# Fitting a nanobody around a glycine

A glycine, with no side chain to shield its backbone, lies just past the end of a helix in the bacterial UPF0235 protein Acid_4414. It marks the centre of this binding site, which is bordered by arginines and nonpolar residues.

Target sequence: MARLTVRVHPRARRSEITGRLGDAWKLALAAPPVDGKANDECVRFLAGWAGVPRSRVRIVTGLTSRIKVVEIEGVPQEDLERRLKASP

Starting nanobody: QVQLVESGGGSVQAGGSLRLSCAASGNILSFTTMGWFRQAPGKEREGVAALSVFFSLTYYADSVKGRFTVSLDNAKNTVYLQMNSLKPEDTALYYCAAVKYFDGDDVFGPGDYKYWGQGTQVTVSA

Co-folded model of the target and the binder:
């Protein structure tokens, strides 16, 4: 079980991890800033980026916040951090 | 252009083993998810095994669990499907598939994969 903290930016042209912000990662989301739709896109994007089915990804805190903590089931934390740091 | 090429198919008696290979012409680490699919005559294409590439997570259809193993050899840019205890029901054309961004609920949904090999035939006789 791995966790990452993201700061989400809705209304983006495409969903992507755009960089680091302190202990968080900036996450542009191609979704309106309505919590349900932005949350759905956050889960969909991170699952697709991780290469796992959506059921392995959930928002554990920050459902109504720009700052969210996301869990990815079955992924070691060290491996998640390595992939994030290898991203341009 | 990334191409996937399967090999290792053939004919074998029930209870035998085969190892399929899927070689990628480009960097295999450019994919997030790879899968093995099969199609028997008159049937729909079905997923049998899948791999979340970066995290080495493996998935198996119930019909092959304990008999098939998917693995990645990054140095050879190749994914393998080790098939043991083969049954006549495993007879099919086997395809390797991949995608750079997995947008699906089920790793066995063929519509979520964008890159496909031509297939390699596996025939298991009684």
């Amino acid at each position: 079980m791995a966790r990452l903290t993201v700061r989400v930016h809705p209304r983006a042209r495409r969903s992507e991890i755009t960089g680091r912000l302190g202990d968080a990662w900036k996450l542009a989301l191609a979704a309106p800033p309505v919590d349900g739709k932005a949350n759905d896109e956050c889960v969909r994007f991170l699952a697709g980026w991780a290469g796992v089915p959506r059921s392995r990804v959930r928002i554990v805190t920050g459902l109504t916040s720009r700052i969210k903590v996301v869990e990815i089931e079955g992924v070691p934390q060290e491996d998640l951090e390595r992939r994030l740091k290898a991203s341009p | 252009q990334v191409q996937l090429v399967e090999s290792g198919g053939g004919s074998v008696q029930a209870g035998g083993s085969l190892r399929l290979s899927c070689a990628a012409s480009g960097n295999i680490l450019s994919f997030t998810t790879m899968g093995w699919f099969r199609q028997a005559p008159g049937k729909e294409r079905e997923g049998v095994a899948a791999l979340s590439v970066f995290f080495s997570l493996t998935y198996y259809a119930d019909s092959v669990k304990g008999r098939f193993t998917v693995s990645l050899d990054n140095a050879k840019n190749t994914v393998y499907l080790q098939m043991n205890s083969l049954k006549p029901e495993d007879t099919a054309l086997y395809y390797c598939a991949a995608v750079k961004y997995f947008d699906g609920d089920d790793v066995f949904g063929p519509g979520d994969y964008k890159y496909w090999g031509q297939g390699t035939q596996v025939t298991v006789s009684a």

Nothing here is measured: both the structures and the binding outcomes are computer predictions. Residues are numbered sequentially along each chain, without an antibody numbering scheme.

The glycine is the target's Gly51. The nanobody's CDR1 and CDR2 loops hydrogen-bond to its backbone, while CDR3 lies along the preceding helix. Each mutant is compared with the reference, the best design so far, which at first is the starting nanobody.

## 1. What does Gly104His do in CDR3?

The binder's Gly104 only grazes the target's Pro53 and Arg54. Histidine here is predicted to impair binding severely, and no reliable complex emerges. The loop may need glycine's flexibility, or may have no room for a ring.

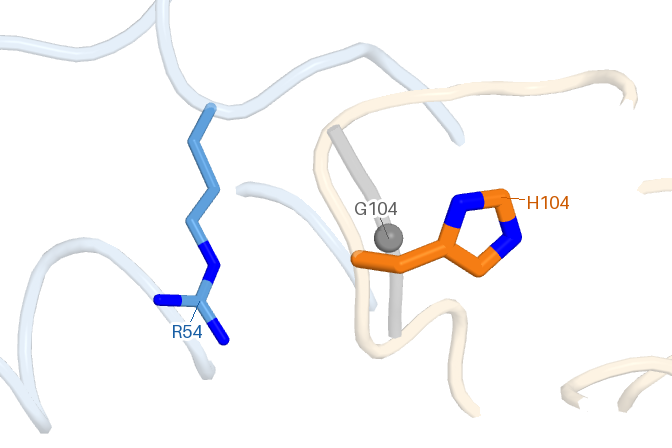
Gly104His beside the target's Arg54, with the old residue in gray, the new side chain in orange and the target's residues in blue. The close-ups each come from a single predicted structure, whose polar contacts are dashed; some don't hold up in repeat predictions, and the text doesn't count them.

## 2. How does Thr32Val fare in CDR1?

The binder's Thr32 lightly brushes the target's Gly48, Trp49, Gly51 and Arg83. The change is predicted to improve binding, and this mutant becomes the reference. Val32 rests against Gly51. Replacing a hydroxyl with a methyl keeps the branched shape and probably gives a better nonpolar fit.

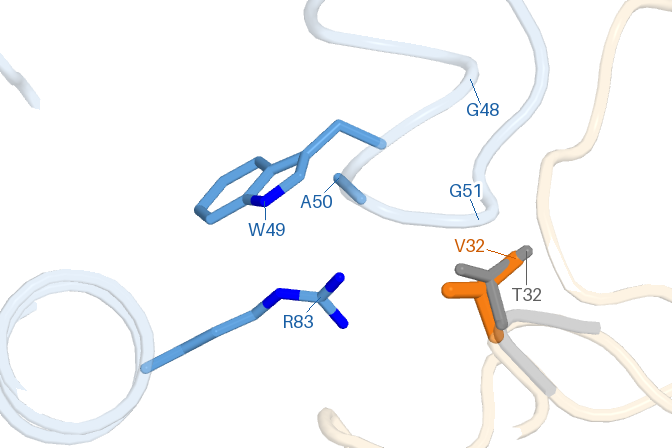
Thr32Val near the target's Gly48, Trp49, Gly51 and Arg83.

## 3. What follows from Thr33Tyr?

Thr33, also in CDR1, hydrogen-bonds to the backbone of the target's Gly51. The calculation strongly disfavors tyrosine and finds no dependable binding arrangement. A long aromatic side chain probably cannot fit where threonine approaches the backbone so closely.

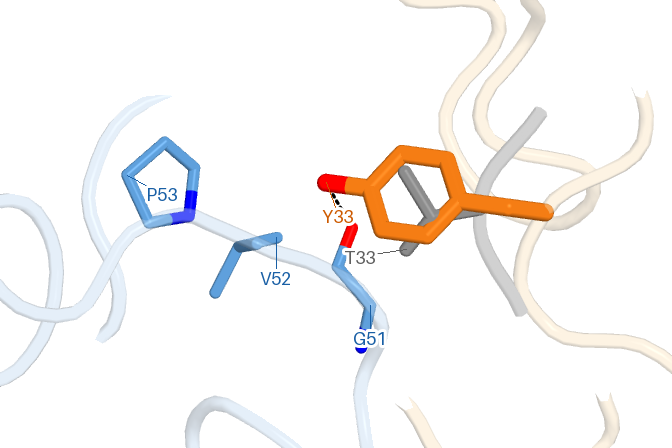
Thr33Tyr beside the target's Gly51, Val52 and Pro53.

## 4. What is the effect of Phe54Trp?

The binder's Phe54, in CDR2, lies against Arg83 on a target helix. Tryptophan is predicted to be helpful and joins Val32 in the reference. It keeps the Arg83 contact and also reaches the target's Ala86. Its broad ring plausibly offers a good surface for the long arginine side chain.

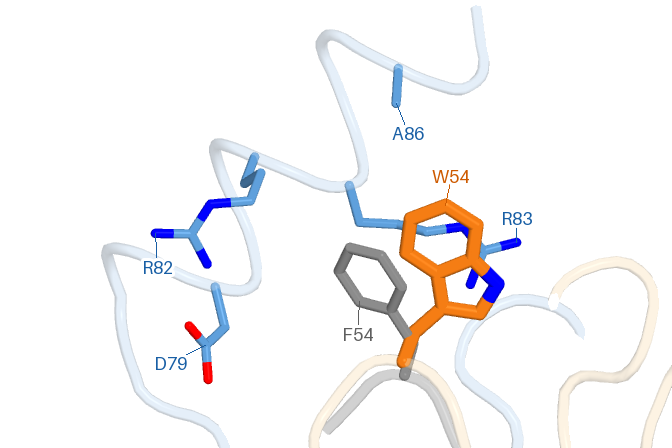
Phe54Trp with the target's Asp79, Arg82, Arg83 and Ala86.

## 5. How does the site respond to Phe102Met?

Phe102 in CDR3 covers the target's Gly51, Val52 and Pro53, and its backbone hydrogen-bonds to that of Gly48. Methionine is predicted to be very harmful. The backbone bond and Gly51 contact survive, but contact with Val52 and Pro53 goes, as does the bond from the binder's Ser52 to Gly51. A flexible chain seems a poor substitute for a flat ring over this loop.

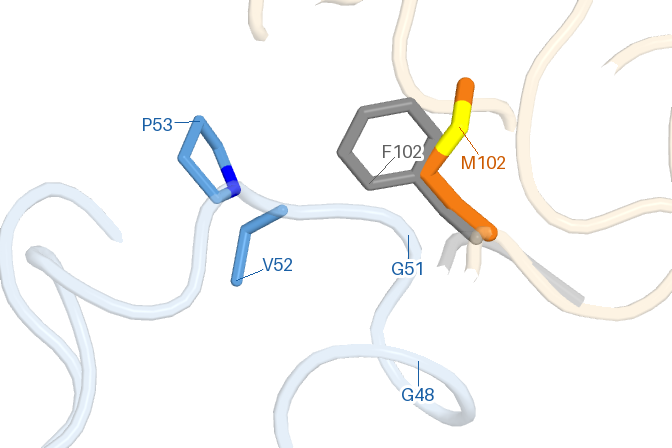
Phe102Met near the target's Gly48, Gly51, Val52 and Pro53.

## 6. What happens with Ser52Gly?

The binder's Ser52, in CDR2, hydrogen-bonds to the backbone of the target's Gly51. Removing its side chain is predicted to impair binding greatly. The new glycine makes no lasting contact with the target, suggesting that the hydroxyl helps anchor CDR2.

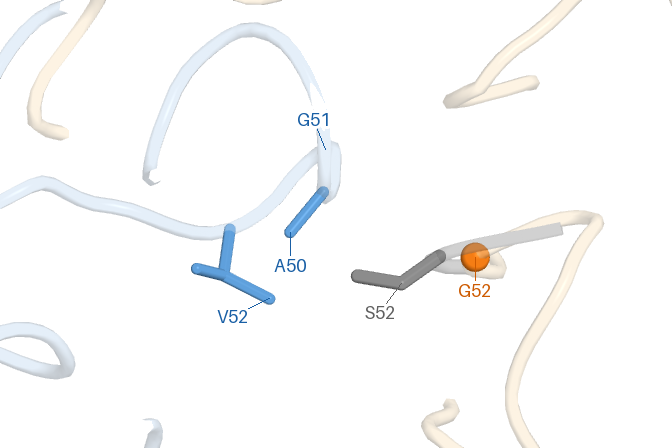
Ser52Gly beside the target's Ala50, Gly51 and Val52.

## 7. What comes of Asp105Gly?

Asp105 in CDR3 forms a salt bridge with the target's Arg54. Glycine is heavily disfavored by the calculation. It only skims Pro53 and Arg54. Elsewhere, the binder's Phe55 loses contact with the target's Arg83, and Ser52 gains a backbone partner in the target's Ala50. Losing the charge pair is a likely cause, perhaps together with a looser loop.

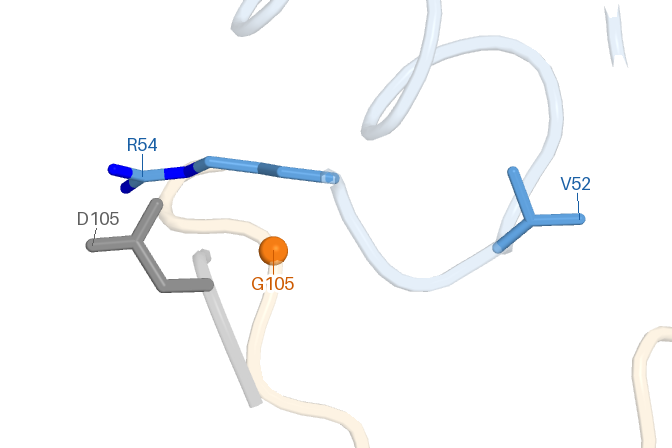
Asp105Gly near the target's Val52 and Arg54, with the old binder laid onto the new pose.

## 8. How does Leu57Phe fare in CDR2?

The binder's Leu57 sits against the target's Arg56 and Gly74. A large loss of binding is predicted with phenylalanine. The ring touches the same residues, so the contacts do not explain the result, although its shape may fit less well.

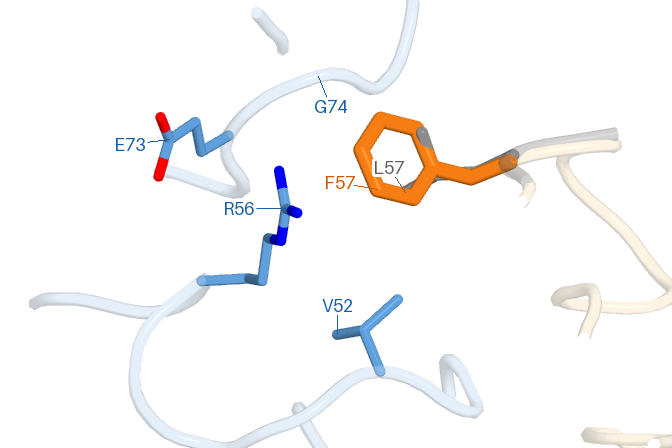
Leu57Phe among the target's Val52, Arg56, Glu73 and Gly74.

## 9. And what about Leu57Gln?

Here a polar amide replaces the same leucine against the target's Arg56 and Gly74. It too is predicted to be very harmful. Gln57 keeps only Gly74, and the binder's Trp54 leaves Ala86. The Ser52 hydrogen bond moves from the target's Gly51 to Ala50, while Tyr101 gains one to the target's Phe45 backbone. The position seems to prefer leucine's particular nonpolar shape.

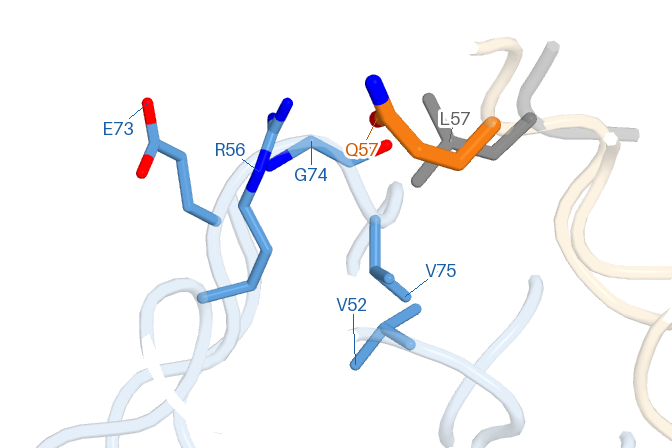
Leu57Gln near the target's Arg56, Glu73, Gly74 and Val75.

## 10. What does Asp103Trp do?

Asp103 in CDR3 forms salt bridges with the target's Arg44 and Arg54. Tryptophan is predicted to impair binding. It lies against the target's Arg44, Phe45 and Gly48, but the salt bridges disappear, along with a hydrogen bond from the binder's Tyr101 to Arg44. The added packing apparently cannot repay the lost polar interactions.

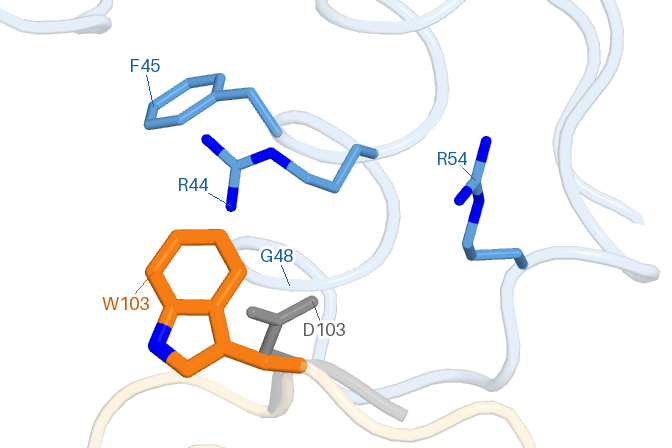
Asp103Trp with the target's Arg44, Phe45, Gly48 and Arg54.

## 11. How does the site respond to Trp54Glu?

The binder's Trp54 rests on the target's Arg83 and Ala86. The calculation strongly disfavors glutamate. Glu54 still touches Arg83 and even forms a salt bridge with it, but no longer reaches Ala86. An exposed charge pair, competing with water, may be worth less here than a ring against the arginine.

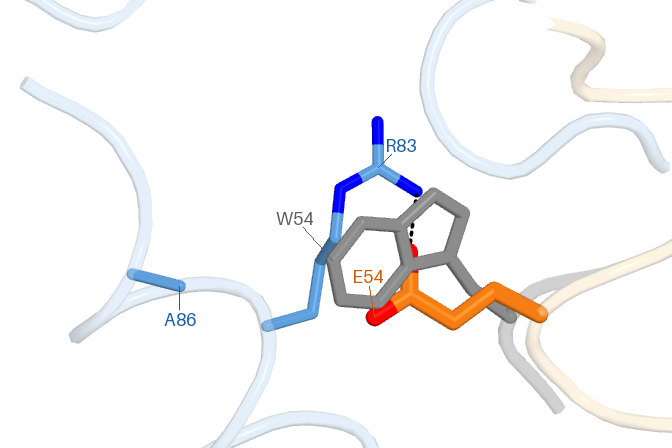
Trp54Glu beside the target's Arg83 and Ala86.

## 12. What is the effect of Thr33Ser?

Serine keeps the hydroxyl of the binder's Thr33, which bonds to the target's Gly51 backbone, but lacks its methyl. This change is predicted to impair binding sharply. Ser33 retains the bond, yet the binder's Ser52 switches from Gly51 to Ala50, and Tyr59 and Tyr101 gain hydrogen bonds to the target. The contacts give no clear explanation, though threonine's methyl may steady the local geometry.

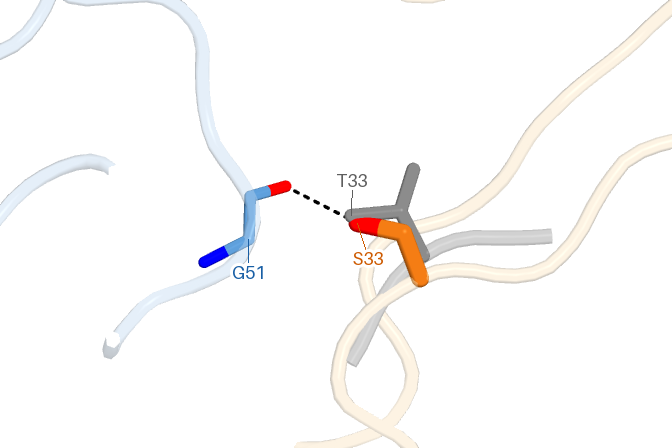
Thr33Ser next to the target's Gly51.

## 13. What follows from Leu57Glu?

This change puts a negative charge where the binder's Leu57 meets the target's Arg56 and Gly74. It is predicted to be highly harmful. Glu57 forms a salt bridge with Arg56 and still touches Gly74, but the surrounding contacts shift as they do with glutamine. With an aromatic, a polar and a charged replacement all disfavored, leucine's shape and nonpolar character both appear to matter.

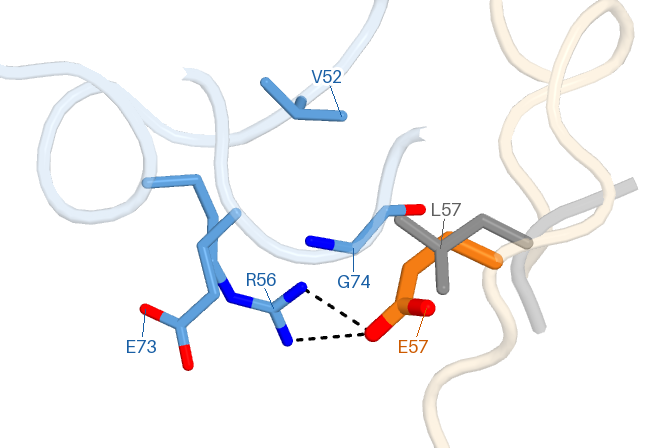
Leu57Glu among the target's Val52, Arg56, Glu73 and Gly74.

## 14. What happens with Val32Ser?

The binder's Val32 rests against the target's Gly51. Serine is predicted to impair binding substantially. It hydrogen-bonds to the target's Gly48 backbone instead, while the binder's Ser52, Trp54 and Leu57 lose their contacts with Gly51, Ala86 and Arg56, respectively. Since valine is also favored over threonine, nonpolar packing probably serves better here than a hydroxyl.

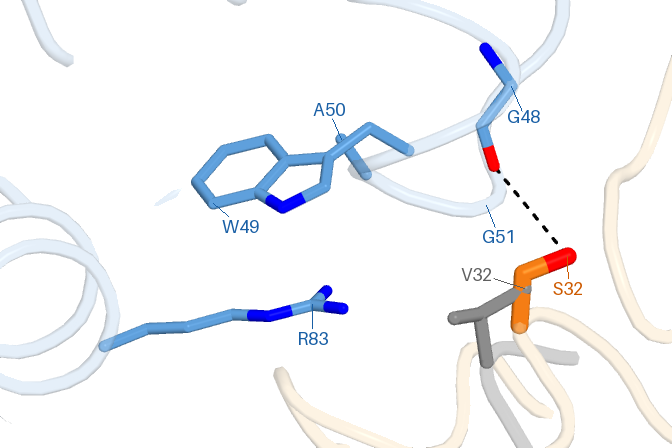
Val32Ser near the target's Gly48, Trp49, Gly51 and Arg83.

## 15. How does Asp105Gln fare?

A longer, neutral side chain replaces the binder's Asp105, the salt-bridge partner of the target's Arg54. The calculation disfavors it, though less than glycine. Gln105 makes only glancing contact with Pro53 and Arg54, and the binder's Ser52 again moves from Gly51 to Ala50. Both replacements lose the salt bridge, which suggests that the charge is useful.

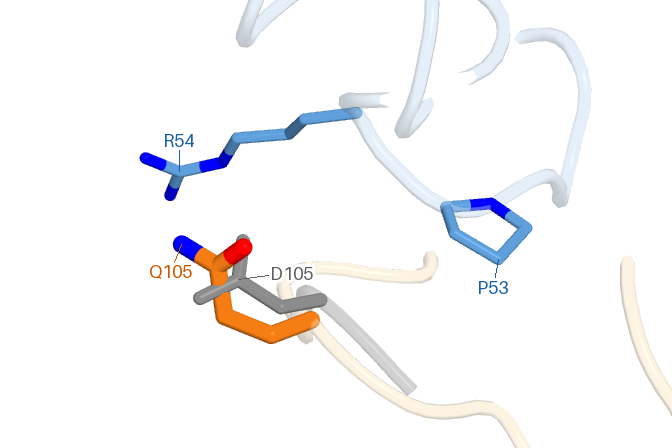
Asp105Gln beside the target's Pro53 and Arg54.

## 16. What comes of Ser52Asn?

An amide replaces the hydroxyl that links the binder's Ser52 to the target's Gly51 backbone. The mutant is predicted to impair binding by a wide margin. Asn52 bonds to the backbones of both Ala50 and Gly51, but the binder's Leu57 loses Arg56, and Tyr59 and Val107 lose the target's Pro53. The larger side chain probably displaces its neighbours, so this position seems to need a group both polar and small.

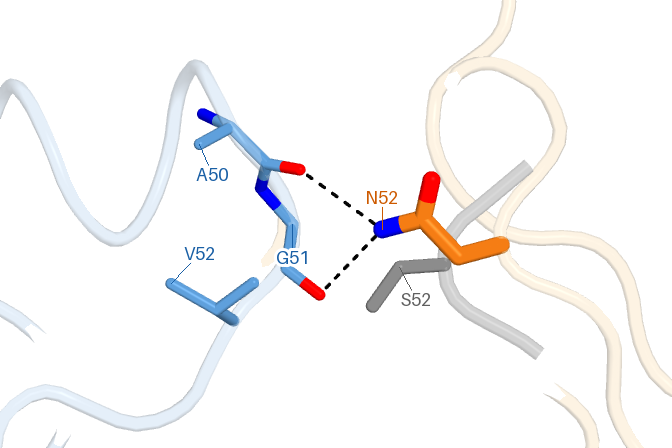
Ser52Asn with the target's Ala50, Gly51 and Val52.

## 17. What does Trp54His do?

This change puts a smaller ring where the binder's Trp54 meets the target's Arg83 and Ala86. It is predicted to be harmless but brings no clear gain, so the reference keeps tryptophan. His54 touches Arg83 alone, suggesting that the Ala86 contact is dispensable. A nitrogen-containing ring may be what counts, although the contacts do not show why phenylalanine does less well than tryptophan.

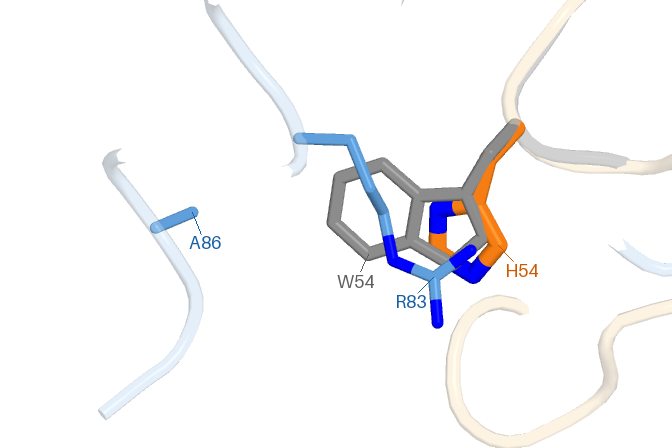
Trp54His near the target's Arg83 and Ala86.

## 18. How does the site respond to Val32Ile?

Isoleucine adds one carbon to the binder's Val32, which lies against the target's Gly51. This is predicted to be severely harmful, and the complex cannot be modelled with confidence. The space probably accommodates valine and little more.

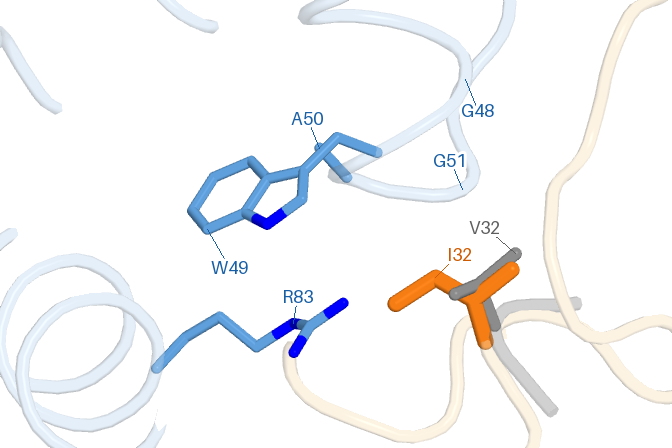
Val32Ile near the target's Gly48, Trp49, Gly51 and Arg83.

## 19. What is the effect of Tyr101Phe?

Tyr101 in CDR3 hydrogen-bonds to the target's Arg44, including its backbone, and lies on Phe45, Gly48 and Trp49. Removing the hydroxyl is predicted to improve binding, and the mutant becomes the reference. Phe101 gives up the hydrogen bonds but keeps the packing and extends it to Arg44, against which the binder's Asp103 now also rests. The hydroxyl's bonds may not have repaid the cost of taking it out of water.

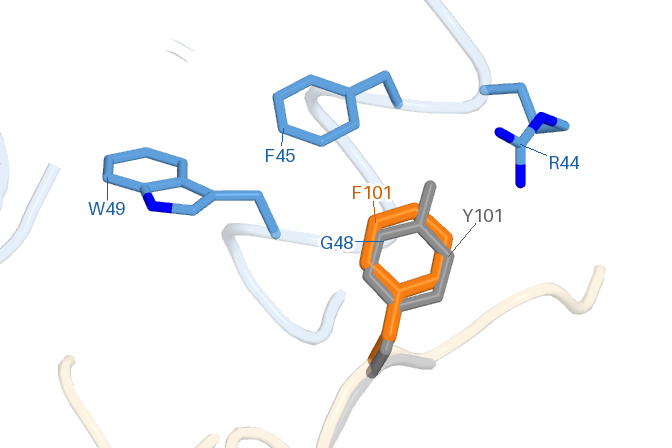
Tyr101Phe against the target's Arg44, Phe45, Gly48 and Trp49.

## Which design comes out best?

The best design carries Thr32Val/Phe54Trp/Tyr101Phe. It is predicted to bind far better than the starting nanobody, with a confidently modelled interface.

Final nanobody: QVQLVESGGGSVQAGGSLRLSCAASGNILSFVTMGWFRQAPGKEREGVAALSVWFSLTYYADSVKGRFTVSLDNAKNTVYLQMNSLKPEDTALYYCAAVKFFDGDDVFGPGDYKYWGQGTQVTVSA

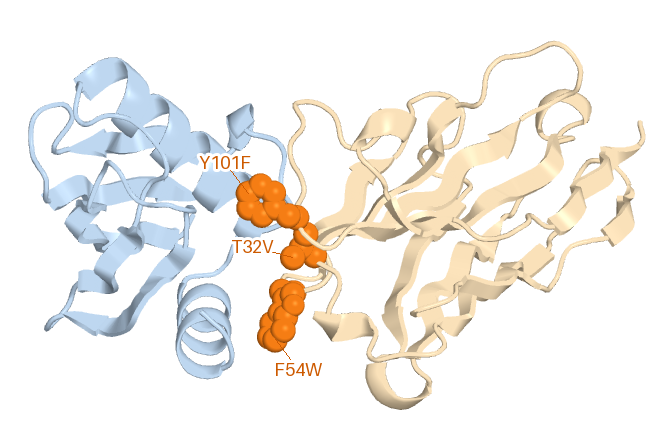
The final complex, with the target in pale blue, the binder in pale orange and the side chains that differ from the start as orange spheres.

## What does this target want from a binder?

Around the target's Gly51, the predictions favor an exact fit. The binder's Thr33 and Ser52 hydrogen-bond to its backbone, Val32 supplies a compact nonpolar contact, and the ring of Phe102 spreads across Gly51, Val52 and Pro53. Both larger and smaller side chains are disfavored at binder positions 32, 33 and 52.

Farther out, the predictions favor phenylalanine at binder position 101 against the helix from Arg44 to Trp49, tryptophan or histidine at 54 against Arg83, and leucine at 57 against Arg56 and Gly74. The binder's Phe55, which lies on the target's Ala50, Val75, Asp79, Leu80 and Arg83, is untested, as are Tyr59 and Val107 on Pro53.

Negative charge is favored in CDR3, where Asp103 pairs with the target's Arg44 and Arg54. Asp105 is also preferred to its replacements, although its salt bridge is absent from the final model. Between them, Gly104 ends up in a backbone hydrogen bond with Arg54 and seems best kept small.

The predictions argue against crowding the central glycine, removing those aspartates, or trading packing at binder positions 54 and 57 for a salt bridge. A new polar contact is generally disfavored here when it costs a well-fitted nonpolar one.